Nanobody substitutions at a charged site on a DUF861 protein

A surface that mixes acidic, basic and nonpolar side chains poses a chemical problem: a binder must cover the nonpolar patches while finding partners for the polar groups it buries. The DUF861 domain-containing protein from Aeromicrobium yanjiei presents such a surface, and the binder here is a nanobody. All structures and binding effects described are computed, and none has been measured.

Target sequence: MWERGGAVMVETLSLSLNENVEWTGGDPVPAERVIDGEPLFSTIRTVEQGAVTAGFWRCTPGRFQASRTGSDEVFTVIRGAGRVIADGSDAVQLAPGVVVVIRSGWSGVWEIDETIEKAFIITASS

Starting nanobody: QVQLQESGGGLVQPGGSLRLSCAASGLTSSTNYMGWFRQAPGKEREFVAMISWKSGSTDYADSVKGRFTISRDNGKNTVYLQMDSLKPEDTAVYYCAASDDLPEGPLSVVEVNSWGQGTQVTVSS

In silico complex, binder last:
Amino acid sequence: MWERGGAVMVETLSLSLNENVEWTGGDPVPAERVIDGEPLFSTIRTVEQGAVTAGFWRCTPGRFQASRTGSDEVFTVIRGAGRVIADGSDAVQLAPGVVVVIRSGWSGVWEIDETIEKAFIITASS
Amino acid sequence: QVQLQESGGGLVQPGGSLRLSCAASGLTSSTNYMGWFRQAPGKEREFVAMISWKSGSTDYADSVKGRFTISRDNGKNTVYLQMDSLKPEDTAVYYCAASDDLPEGPLSVVEVNSWGQGTQVTVSS
């Protein structure tokens, strides 16, 4: 009978990659983007709230093109090894614990040497 | 300017089928992906399917794999969503989407550059 309607309750959202979460499928990176190898990716997204998407991504070895036109990404490498190389720039090495920011306007290459797992946040750019 | 117009929504019984179409105008060489998202009442808009505009490679949300098929006709600037074995939980407004990004994974809402107006799909007995 009594409803507390005077305050909006903002809940803490959480996302956890635990031992019992299985990666669903491996999808090939489209052939026109592949530079080398046969990279397969899998994505787990558990937060898509307005201007924010968060989740986990895994990709097997290979090299492929990527770009962001209207979005920004921040990710932390959980596992694996490789690099991201913005066009015309030096490589940023990927290893567990590295935090990377890819801003709108970025174009470049992912080079994956050992299967990467990352935790990511993607937002609309301003 | 990319403009997208969906059609093909409607009322269907569980187990039935619908085919959605999305006519696009203003697509440019920068368009990399087209896709479908959906929004059920009281829920956030969620990814359904995407197709590479150049290669035709596809990806699907787990909840629709095996039941939905995305396809394209580049000559008509049109993308389609064939929806089979429909369930009440598929009830939503379905939105066509276009993106200039080459993302690492399936499109997220924030990576979409252009949206259609939406078409209602209702699965009910």

Numbering runs sequentially along each chain and follows no antibody scheme. Substitutions are always in the nanobody, and each candidate is compared with the working design, the best obtained up to that point.

The first candidate is D101Y/L107Q, both in CDR3. D101 lies against target R68 and hydrogen bonds to target S71 and the T69 backbone, while the L107 backbone bonds to target R45. Predicted binding is greatly reduced, and no reliable complex emerges. Tyrosine may be too bulky beside this target loop, but either substitution could be responsible.

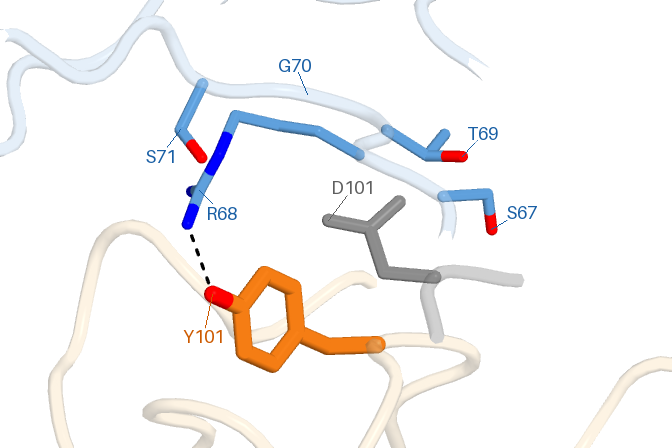
D101Y beside target S67 to S71, with the old side chain gray, the new one orange and target residues blue. The close-ups each come from a single predicted structure, whose polar contacts are dashed; the description keeps to bonds found in a majority of the models.

Y33F/S57I/P106R alters all three CDRs. Y33 hydrogen bonds to target R33, S57 touches target P30, and P106 rests on target F41 and T43 with a backbone bond to R45. The combination is predicted to be neutral and is not retained. F33 has no persistent contact, I57 still touches P30, and R106 forms a salt bridge with target D27. Gains and losses may cancel.

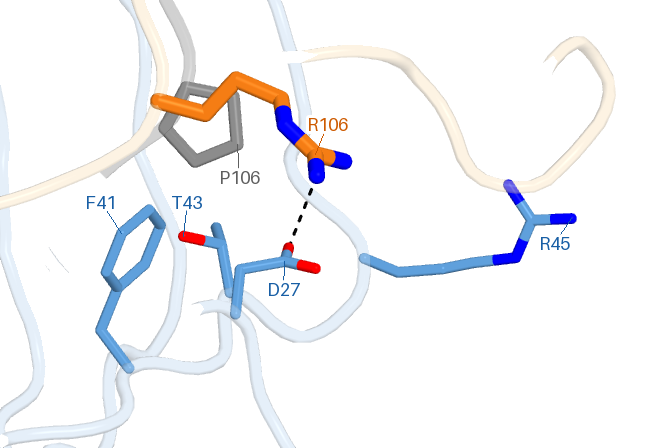
P106R with target D27, F41, T43 and R45.

D101T replaces the aspartate that contacts target R68, T69 and S71. Predicted binding is improved, and this becomes the working design. Threonine keeps the R68 packing and T69 backbone bond but not the S71 bond. Nanobody L102 gains packing against target S67, while the Y33 and S57 contacts lapse. A small neutral side chain may be cheaper to bury here than a carboxylate.

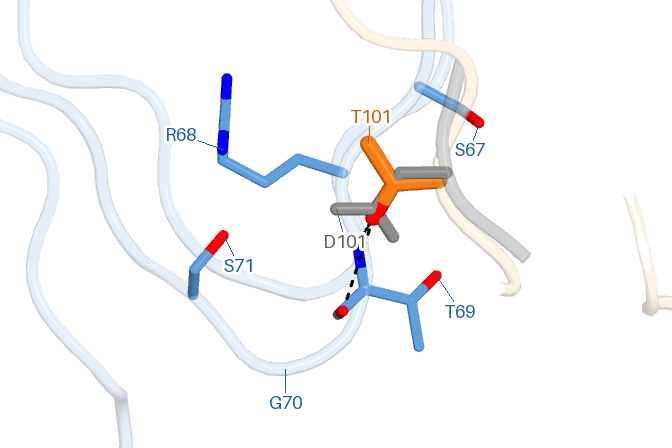
D101T beside target S67 to S71.

L102M/P106I changes two CDR3 residues. L102 packs against target R33, A66 and S67, with backbone hydrogen bonds to R33 and S67; P106 contacts target F41 and R45. The candidate ranks far lower and has no dependable pose. Both replacements are hydrophobic, so shape or loop conformation may be at fault.

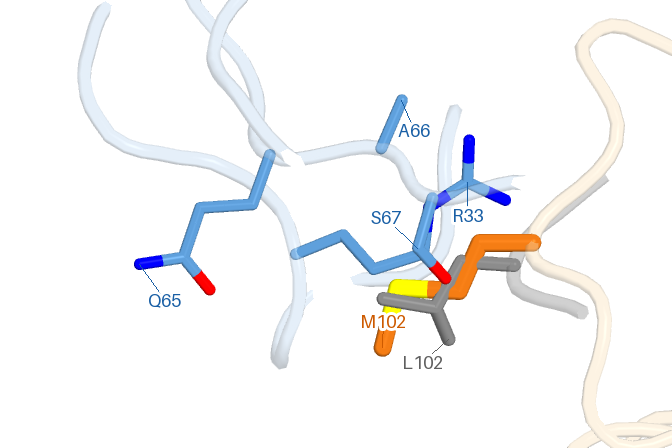
L102M with target R33, Q65, A66 and S67.

P106Y alone exchanges the proline on target F41 for an aromatic residue. It is predicted to be strongly deleterious, and the nanobody cannot be placed with confidence. In this sequence context, the loop may need the rigidity of proline or fail to accommodate the larger ring.

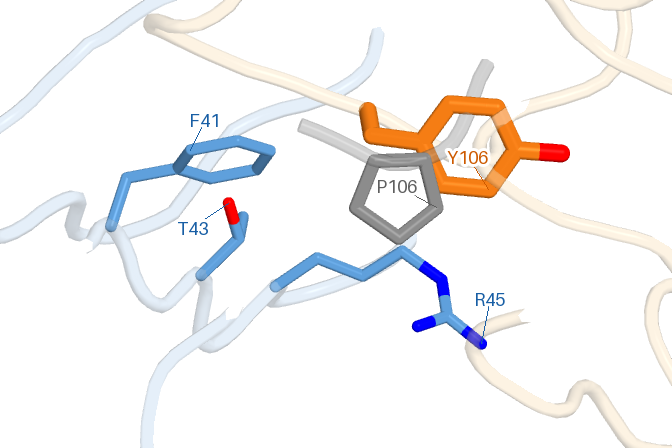
P106Y with target F41, T43 and R45.

L102D/E111W replaces the leucine against target R33, A66 and S67, along with a CDR3 glutamate that pairs with target R68 and touches I122. It comes out far behind in the prediction, with an uncertain binding mode. Burying a new charge and removing a salt bridge could each be costly.

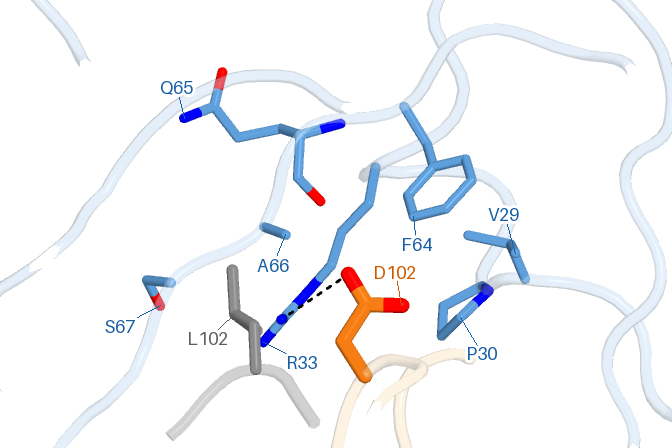
L102D with target V29, P30, R33 and F64 to S67.

L102G removes the side chain that packs on target R33, A66 and S67. The result is expected to be a much weaker binder, and no credible pose is found. Glycine can still make backbone hydrogen bonds, so the leucine side chain probably supplies necessary packing or holds the backbone in position.

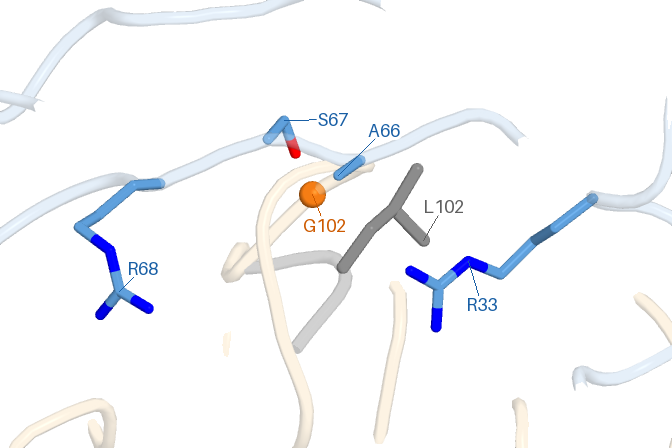
L102G laid onto the earlier design's pose, with target R33, A66, S67 and R68.

N113T alters a CDR3 asparagine that hydrogen bonds to the target T69 backbone in the working design. Predicted binding is sharply reduced. Threonine makes no lasting target contact, presumably because its hydroxyl cannot reach as far as the amide.

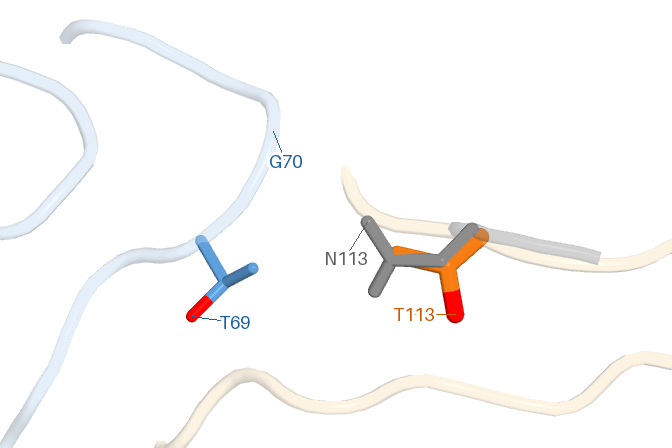
N113T near target T69 and G70.

P103G/E104P changes the middle of CDR3. The P103 backbone bonds to target R33. E104 packs against target W57 and W110, bonds to W57 through its backbone, and pairs with target K118, although it also lies near acidic E73. This candidate ranks much lower, without a trustworthy complex. Moving the proline probably reshapes the loop, and the salt bridge is no longer possible; these effects cannot be separated.

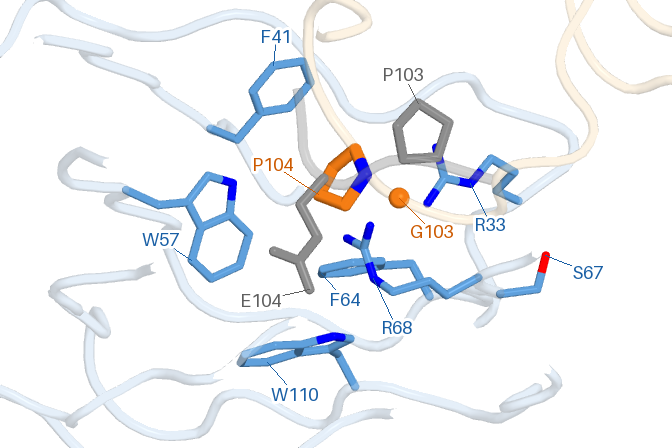
P103G/E104P laid onto the earlier design's pose, with target R33, F41, W57, F64, S67, R68 and W110.

In S55W/T101S, the CDR2 serine being replaced touches and hydrogen bonds to target E32, and the threonine contacts target R68 and the T69 backbone. The pair is predicted to be beneficial, and both substitutions enter the working design. W55 packs on E32 without the hydrogen bond, S101 keeps only the T69 bond, and nanobody Y33 regains its bond to target R33. The broad indole surface may help, although the gain belongs to the pair.

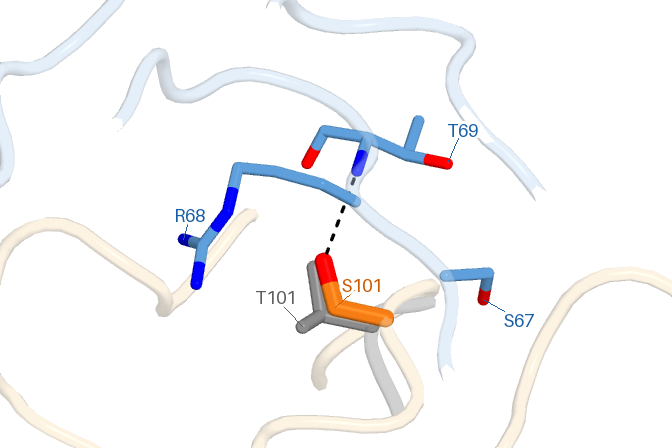
T101S with target S67, R68 and T69.

S101T restores threonine at the position bonded to the target T69 backbone, this time with W55 present. Predicted binding is greatly reduced. The T69 bond survives and nanobody V110 gains contact with target A124, but nanobody Y33, K65 and P106 lose their contacts with target R33, D27 and F41, respectively. The added methyl group may shift the whole nanobody in this background, since the local contact does not explain the result.

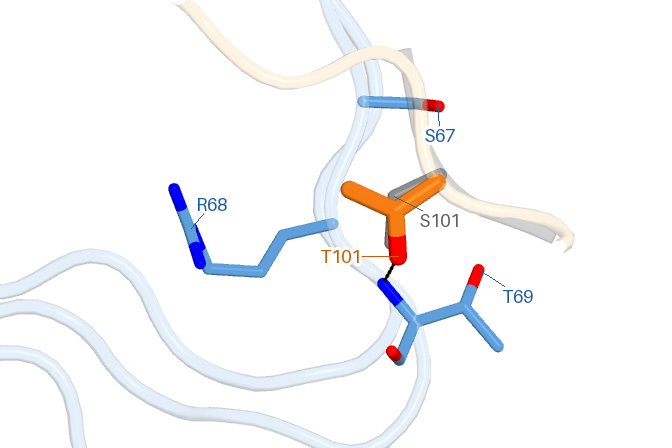
S101T with target S67, R68 and T69.

Y33F alone removes the CDR1 hydroxyl from the tyrosine bonded to target R33. The candidate falls well behind in the prediction, and phenylalanine only grazes the arginine. The hydrogen bond appears important in this working design, although the same substitution was tolerated earlier alongside S57I/P106R.

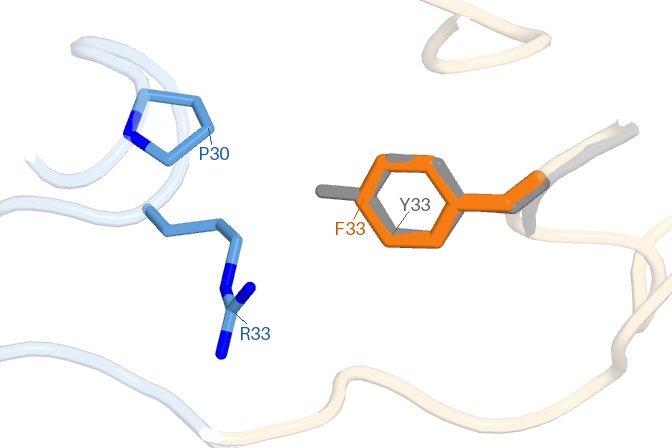
Y33F with target P30 and R33.

D59G/S101T/P106Y replaces a CDR2 aspartate close to the like-charged target D27, the serine bonded to the target T69 backbone, and the proline on target F41. It ranks higher, and all three substitutions are carried forward. G59 has no stable contact, T101 packs on target R68 and keeps the T69 bond, and Y106 packs on D27 and F41 while hydrogen bonding to D27. S101T and P106Y were each strongly deleterious alone in the predictions. Removing D59 may relieve repulsion and make room for tyrosine beside D27, but no candidate tests D59G separately.

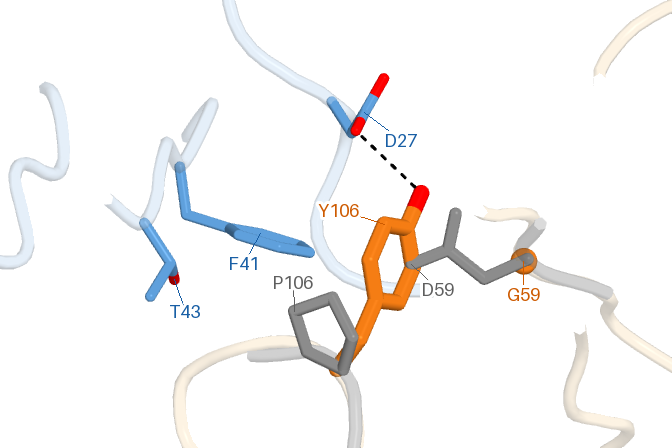
P106Y and D59G with target D27, F41 and T43.

E111V replaces the glutamate that pairs with target R68 and touches I122. It is expected to be a far weaker binder, with no well-defined pose. Valine is nonpolar and cannot balance the arginine, suggesting that the salt bridge helps anchor CDR3.

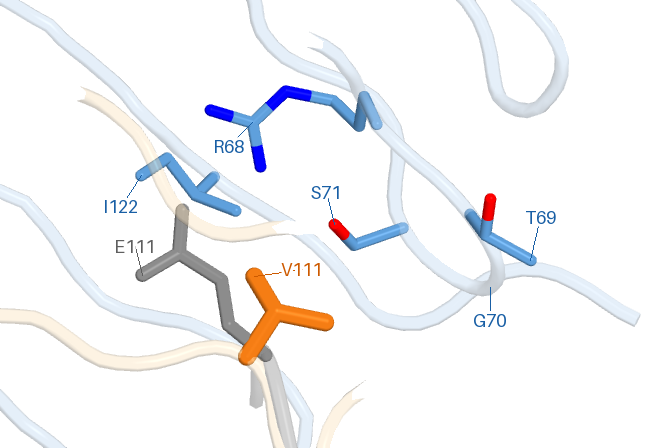
E111V laid onto the earlier design's pose, with target R68 to S71 and I122.

Y33L/T101E changes the tyrosine bonded to target R33 and the threonine against target R68 and T69. Predicted binding is reduced by a wide margin. E101 packs on R68 and T69 and hydrogen bonds to target S71 and the backbone from T69 to S71. However, L33 makes no consistent contact, and nanobody N113 loses its T69 bond. These losses, or the cost of burying a charge, may outweigh the new bonds.

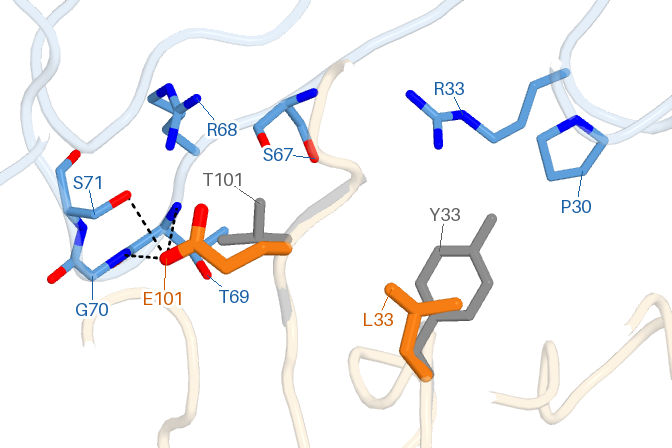
T101E and Y33L with target P30, R33 and S67 to S71.

Y106L/E111F replaces the tyrosine on target D27 and F41 and the glutamate on target R68 and I122. The pair is predicted to be strongly deleterious, and its placement is unresolved. Neither replacement can supply the polar interaction of its predecessor. Given E111V, loss of the glutamate alone may be enough.

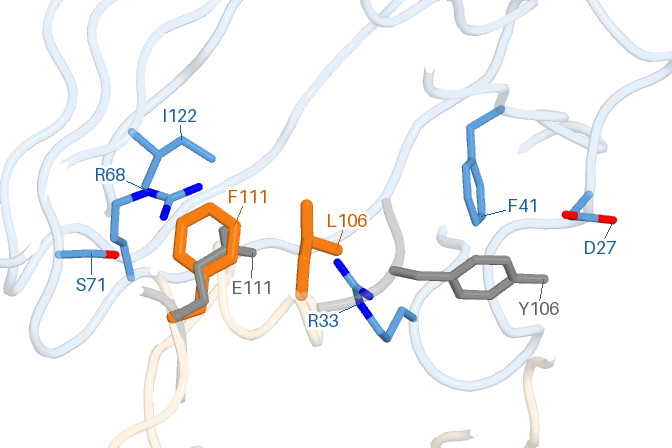
Y106L/E111F laid onto the earlier design's pose, with target D27, R33, F41, R68, S71 and I122.

The best design overall carries S55W/D59G/D101T/P106Y relative to the start. It ranks far higher than the starting nanobody in predicted binding, and its interface is modelled with confidence.

Final nanobody: QVQLQESGGGLVQPGGSLRLSCAASGLTSSTNYMGWFRQAPGKEREFVAMISWKWGSTGYADSVKGRFTISRDNGKNTVYLQMDSLKPEDTAVYYCAASDTLPEGYLSVVEVNSWGQGTQVTVSS

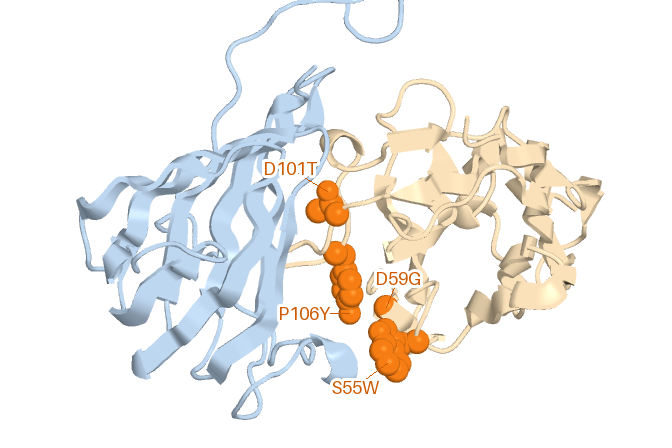
The final complex, with the target pale blue, the nanobody pale orange and side chains that differ from the start as orange spheres.

The predictions favor an interface carried mainly by CDR3. Single substitutions support leucine at nanobody position 102 against target R33, A66 and S67, glutamate at 111 opposite target R68, and asparagine at 113 reaching the target T69 backbone. Nanobody P103 and E104, tested only together, are best retained, with the glutamate beside target W57 and W110 and paired with R68 and K118. In the later designs, tyrosine is favored at 33 for its bond to target R33.

Other preferences depend on context. Position 101 suits a small hydroxyl side chain, with serine or threonine preferred according to the rest of the sequence. Tryptophan at 55 covers target E32, and tyrosine at 106 meets target D27 and F41, but each is favored only as part of a combination, the latter one that removes nanobody D59. The predictions argue against stripping the side chain from 102, placing hydrophobic residues at 111, rearranging the 103–104 backbone, and assuming that a substitution keeps its effect in a new background.